# Substitutions in a minibinder against a DUF4440 protein

The target was a DUF4440 domain-containing protein from unclassified Acidobacteriota.

Target sequence: MLSPDDYVQRSAPLIEKNGFFEREISRRTEQFGNIAHIFSTYESRHAKDDAQPFQRGINSIQLMNDGKRWWIVTIFWQGEDDKNPLPSRYLSGKN

Starting binder sequence: MFLLLKAVTIALNVAADLSGDENTIDFIIKEDITEKELEKVKKLAKELAKEAEEENGVKLKIEITPLDIGGLKNIYRISVTKSPQ

The predicted pose of the binder on its target:
Amino acid sequence: MLSPDDYVQRSAPLIEKNGFFEREISRRTEQFGNIAHIFSTYESRHAKDDAQPFQRGINSIQLMNDGKRWWIVTIFWQGEDDKNPLPSRYLSGKN
Amino acid sequence: MFLLLKAVTIALNVAADLSGDENTIDFIIKEDITEKELEKVKKLAKELAKEAEEENGVKLKIEITPLDIGGLKNIYRISVTKSPQ
């Protein structure tokens, strides 16, 4: 039987692990001069060292260079589901 | 914490990937988080930046700065700078 202190110690890592850590597994980039767009395939984990992700999806990332720096203009994303399985072309590689 | 961590990860990867020996990636984002959560994000961002440096062979610096815009709260600027080693 776990003591109250043992329970708190175990629960603290689980609360930490209920966060979001995203890892990119594939990237497709279109760039022309000062504009760019990226489809970035991601895996999501509650803790960085979890062996398996709980979710995958694609980020659509729009960027613009104003002459001094790149700006991320917007990020849209959609998680993979039964109706939208990840296409094979977005599962590996960098364009 | 989710939005900030997502943005940090993307900004780091983008900075490492875009062409040129030096670039800066900025993003402004709103997320309702506590001061405790913000400190966790800053700590994790430094760890993520170090990993991205090792994976990509570049120097990366990340800053997360609260912005005070028109009385709005919980607005943050994420800035990632890639530079030669």

All structures and binding effects described here were computed rather than measured.

## N13W

In the starting design, which served as the first parent, N13 on helix 1 only grazed target E24 and R27. With N13W in place, predicted binding fell. The tryptophan lay against target E22, R23 and E24, but its bulky ring probably suited this charged patch poorly. The parent was kept.

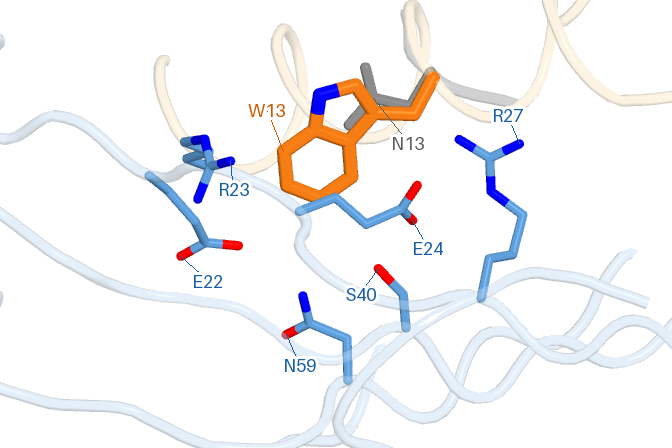
N13W is shown near target E22, R23, E24 and R27, with the old side chain gray, the new one orange and target residues blue. Here and below, any dashes link polar atoms that lie close in one sampled model; the text follows the consensus of the predictions, so the two can differ.

## I28K

Binder I28, on strand 1, rested against target W71. The I28K variant was predicted to be a much weaker binder than the parent. The lysine found no steady partner, and contacts shifted elsewhere. Losing a hydrophobic cover for the tryptophan was the likely cost.

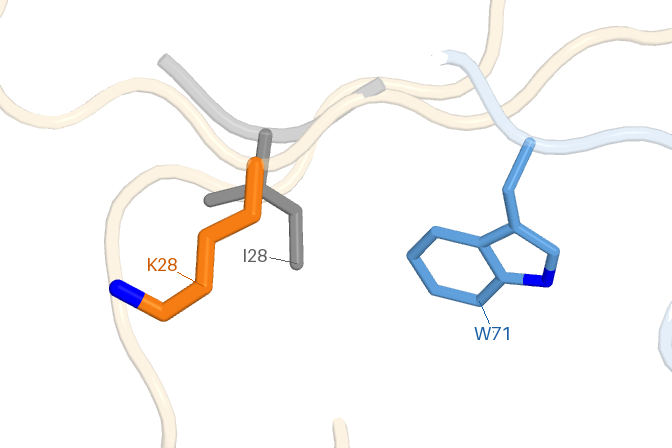
I28K is shown beside target W71.

## I25A, F27L and K40A

On strand 1, binder I25 touched target W70 and I72, and binder F27 touched target I72 and I75. K40, on binder helix 2, brushed target E16. Modeled together, I25A, F27L and K40A appeared to impair binding severely. A25 scarcely reached target W70, L27 retained only target I72, and A40 had no stable contact. Reduced hydrophobic packing at position 25 was a plausible cause, though it was not tested alone.

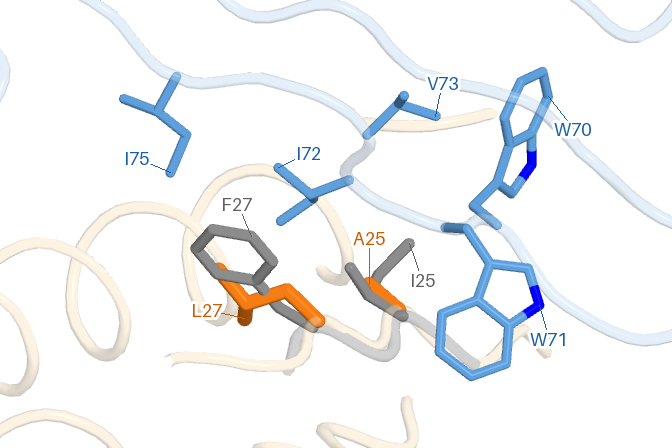
I25A and F27L are shown with target W70, I72 and I75.

## D17Q, L18E and R77Q

Binder D17, on helix 1, formed a salt bridge with target R27. Loop residue L18 leaned on target W70, and R77 on binder strand 3 sat near the like charge of target R69. With D17Q, L18E and R77Q in place, computed binding fell sharply. Q17 stayed against target R27 and hydrogen-bonded to target K94, Q77 met target W71, and E18 nearly lost target W70. Putting a charge at a hydrophobic contact may have hurt, but the three effects could not be separated.

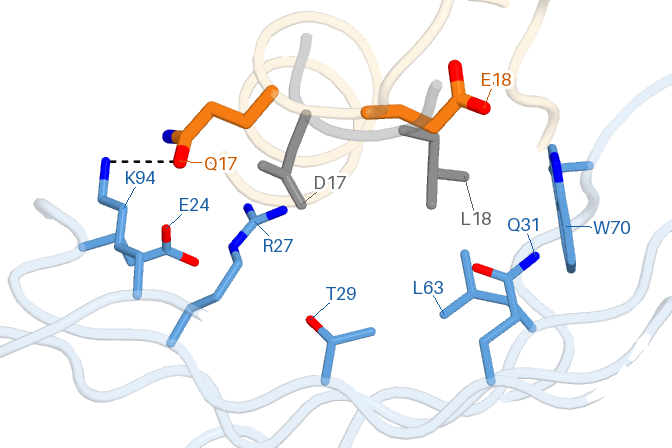
D17Q and L18E are shown with target R27, W70 and K94.

## D26H

Binder D26, on strand 1, lay against target R69 and W71, formed a salt bridge with that arginine, and shared backbone hydrogen bonds with target W70 and I72. The D26H variant was predicted to bind far more weakly than the parent. It could not be placed reliably on the target, suggesting that the charge pair had helped hold the paired strands together.

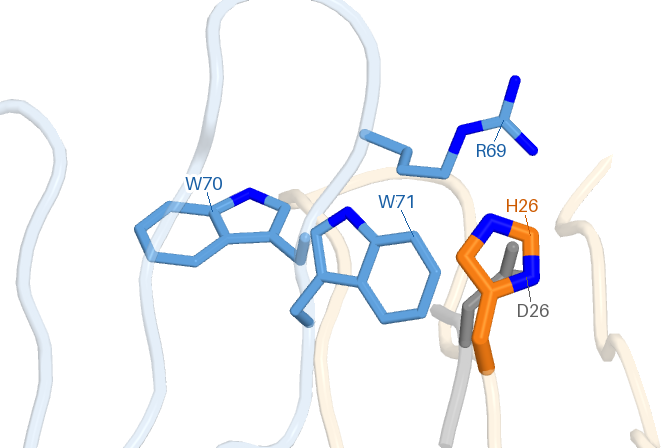
D26H, laid onto the parent's pose, is shown with target R69, W70 and W71.

## K6Y, I25V and F27N

Binder K6, on helix 1, made a salt bridge to target E22, a hydrogen bond to target N59 and contact with target W77. Binder I25 and F27 together covered target W70, I72 and I75. When K6Y, I25V and F27N were modeled, they appeared to impair binding greatly. No dependable binding arrangement emerged. Loss of the lysine's charge and thinner hydrophobic packing along the strand could both have contributed.

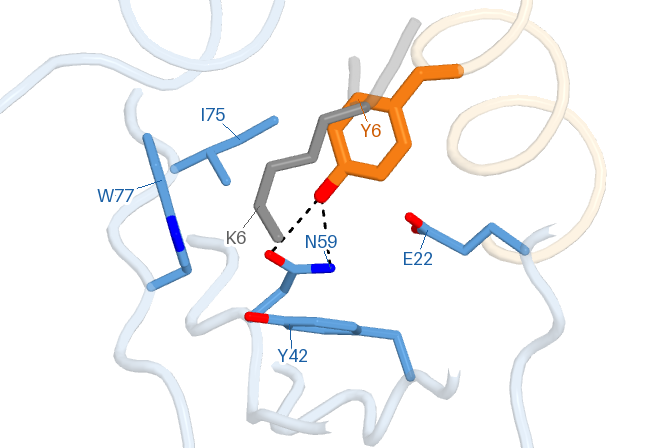
K6Y is shown with target E22, N59 and W77.

## L5I, N13V and N23S

Three binder residues made only glancing contacts: L5 on helix 1 with target F20, N13 with target E24 and R27, and N23 on strand 1 with target W70. With L5I, N13V and N23S in place, predicted binding dropped steeply. I5 and V13 packed more fully against the same partners, while S23 had none. The contacts did not explain so large a loss, although valine may have suited its charged neighbors poorly.

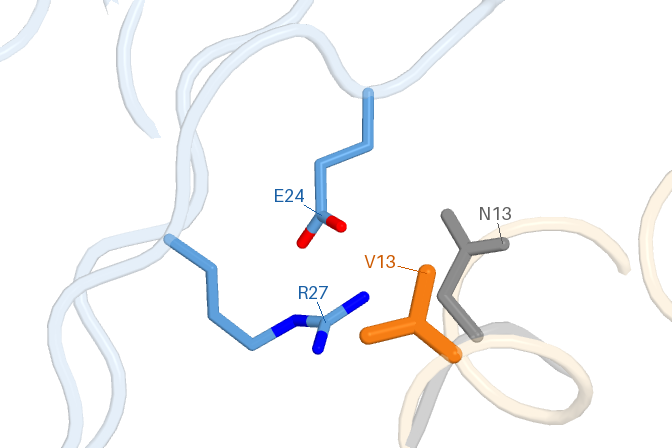
N13V is shown with target E24 and R27.

## N13S, F27W and K40S

Binder N13 skimmed target E24 and R27, F27 sat on target I72 and I75, and K40 grazed target E16. The variant carrying N13S, F27W and K40S was computed to be a weaker binder than the parent. S13 hydrogen-bonded to both neighbors, W27 kept both isoleucines, and S40 had no lasting contact. Polar contacts also appeared elsewhere, so the interface offered no clear reason for the decline.

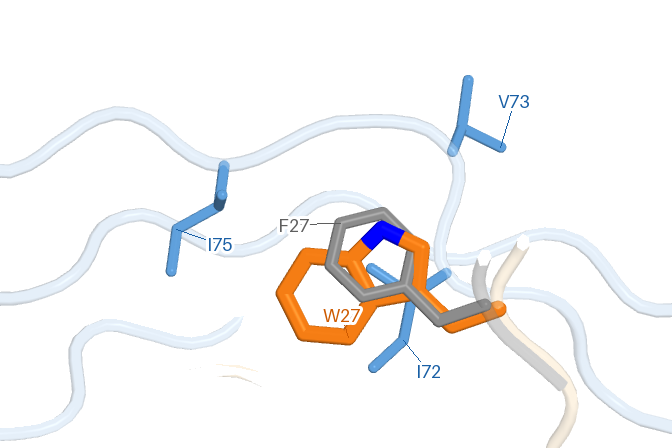
F27W is shown with target I72, V73 and I75.

## K40E

Binder K40 had only a marginal contact with target E16. Modeled alone, K40E appeared to leave binding essentially unaffected, and it was not carried forward. The glutamate had no steady partner. Tolerance of a charge reversal suggested that this position contributed little.

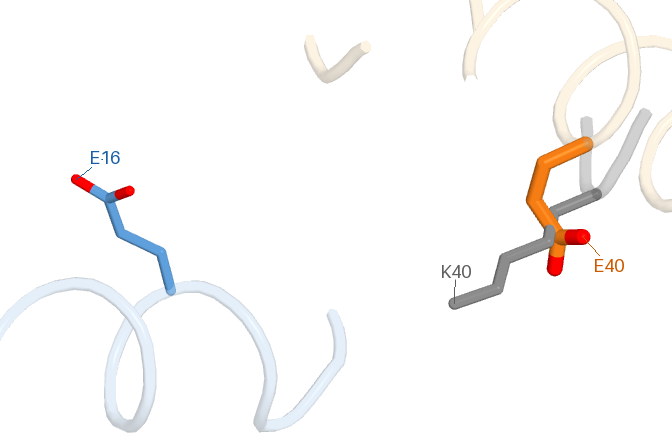
K40E is shown with target E16.

## F2Y, I25P and R77W

Binder F2, on helix 1, nestled against target F20 and W77. Binder I25 touched target W70 and I72, and binder R77 lay near target R69. With F2Y, I25P and R77W in place, predicted binding fell drastically. The variant had no trustworthy placement. Proline lacks a backbone NH and may have distorted strand 1, although the other substitutions could have shared responsibility.

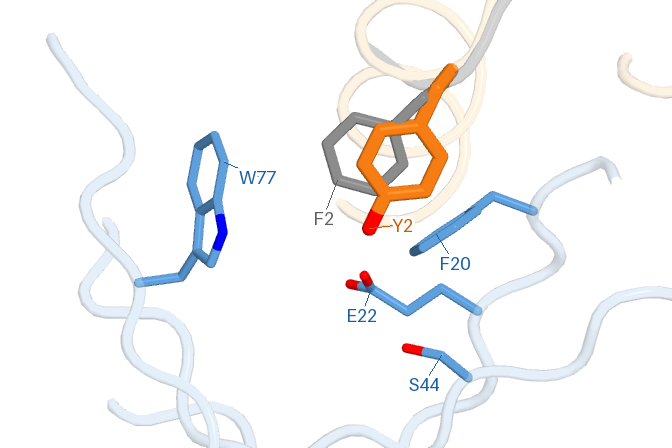
F2Y, laid onto the parent's pose, is shown with target F20, E22 and W77.

## K6A

Binder K6 engaged target E22, N59 and W77. The K6A variant was predicted to be a far weaker binder than the parent. Its position on the target became uncertain. This single substitution implied that the lysine was an anchor, with a charged tip for the polar partners and a hydrocarbon stem for the tryptophan.

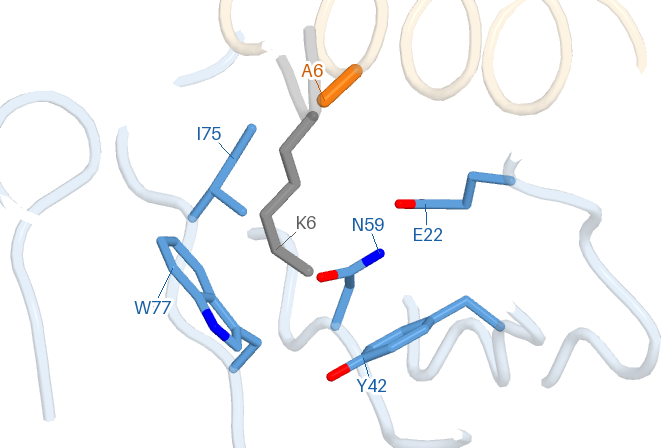
K6A is shown with target E22, N59 and W77.

## A11I

Binder A11, on helix 1, just reached target I72. In the model, A11I appeared to leave binding about the same, and the parent was retained. The isoleucine packed against target I72, while binder L3 lost contact with target W77. The gain and loss may have offset each other.

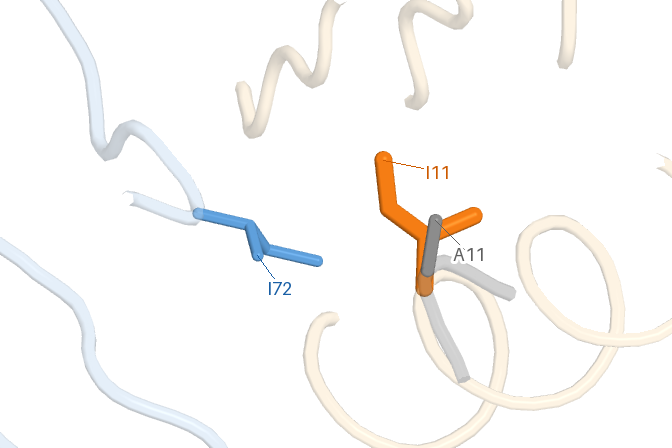
A11I is shown with target I72.

## L5S, L18F and K40G

Binder L5 and K40 lightly touched target F20 and E16, respectively, while binder L18 rested on target W70. With L5S, L18F and K40G in place, computed binding fell sharply. No reliable complex was obtained. Phenylalanine might have crowded the loop's site, or serine and glycine might have destabilized their helices.

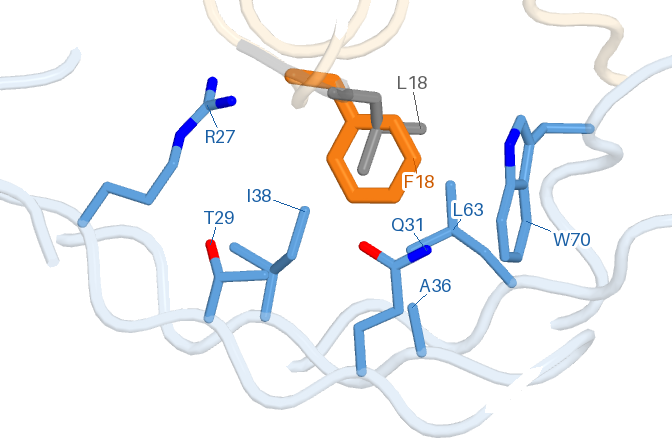
L18F is shown with target Q31, I38, L63 and W70.

## I10F

Binder I10, on helix 1, fitted against target N59, I61 and I75. The I10F variant was predicted to be a weaker binder than the parent. The ring met target I38, I61 and L63, and the binder shifted, losing packing against target R27, R69 and W70 at other positions. The larger side chain probably could not fit without displacing the helix.

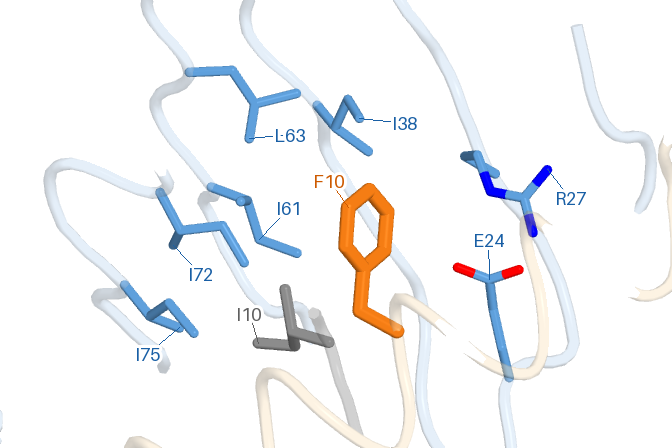
I10F is shown with target I38, I61, L63 and I75.

## V14A

Binder V14, on helix 1, lay against target I38. When V14A was modeled, it appeared to enhance binding, and this variant became the parent. The alanine only brushed target I38 and L63, but binder I25 now packed against that leucine. A smaller side chain may have let the binder settle more closely, and alanine also favors helices more than valine does.

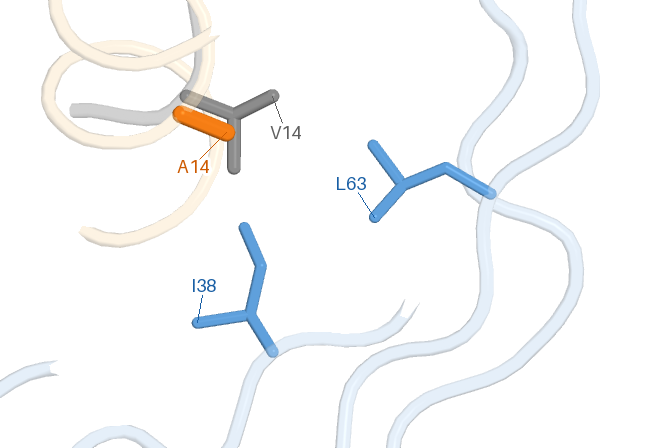
V14A is shown with target I38 and L63.

## D17G, T24E and F27V

In the V14A parent, D17 formed a salt bridge with target R27 and a hydrogen bond with target T29. T24, on binder strand 1, touched target R69 and paired its backbone with target W70, while F27 covered target I72 and I75. With D17G, T24E and F27V in place, predicted binding rose, and all three were kept.

Binder E24 preserved the threonine's contacts and added a salt bridge to target R69. G17 only grazed its former partners, V27 retained just target I72, and binder L3 and K6 lost some packing. The new charge pair may have outweighed these losses, or the smaller residues may have eased the fit. No variant isolated either effect.

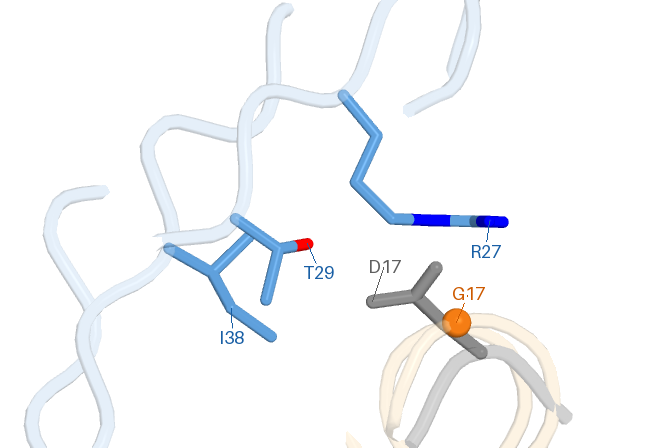
D17G is shown with target R27, T29 and I38.

## What the target wants from a binder

The best design carried V14A, D17G, T24E and F27V, and was predicted to bind far better than the starting design, with a confidently modeled interface.

Final binder sequence: MFLLLKAVTIALNAAAGLSGDENEIDVIIKEDITEKELEKVKKLAKELAKEAEEENGVKLKIEITPLDIGGLKNIYRISVTKSPQ

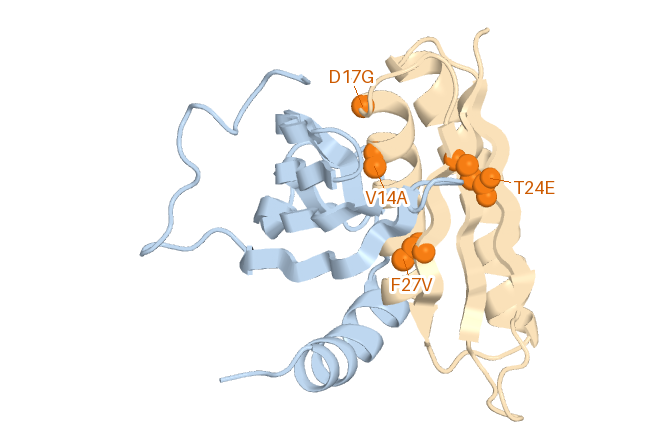
The whole final complex is shown with the target pale blue, the binder pale orange and side chains that differ from the start as orange spheres.

The predictions favored an interface carried by binder helix 1 and strand 1. On the helix, they favored lysine at position 6 for target E22, N59 and W77, isoleucine over an aromatic ring at 10, and a small alanine at 14. The best design also retained aromatic F2 against target F20 and W77, polar N13 beside target E24 and R27, and loop residue L18 on target W70.

On the strand, they favored backbone pairing with target W70 and I72, an acid at 26 and possibly at 24 for target R69, and hydrophobic side chains at 28 and probably 25 for target W70, W71 and I72. Neither the salt bridge from binder position 17 nor the ring at 27 was indispensable in the model, and position 40 tolerated either charge.

The predictions argued against removing the charges of binder K6 or D26, placing lysine at 28, or adding large rings at 10 or 13. Extra contacts alone did not ensure better predicted binding.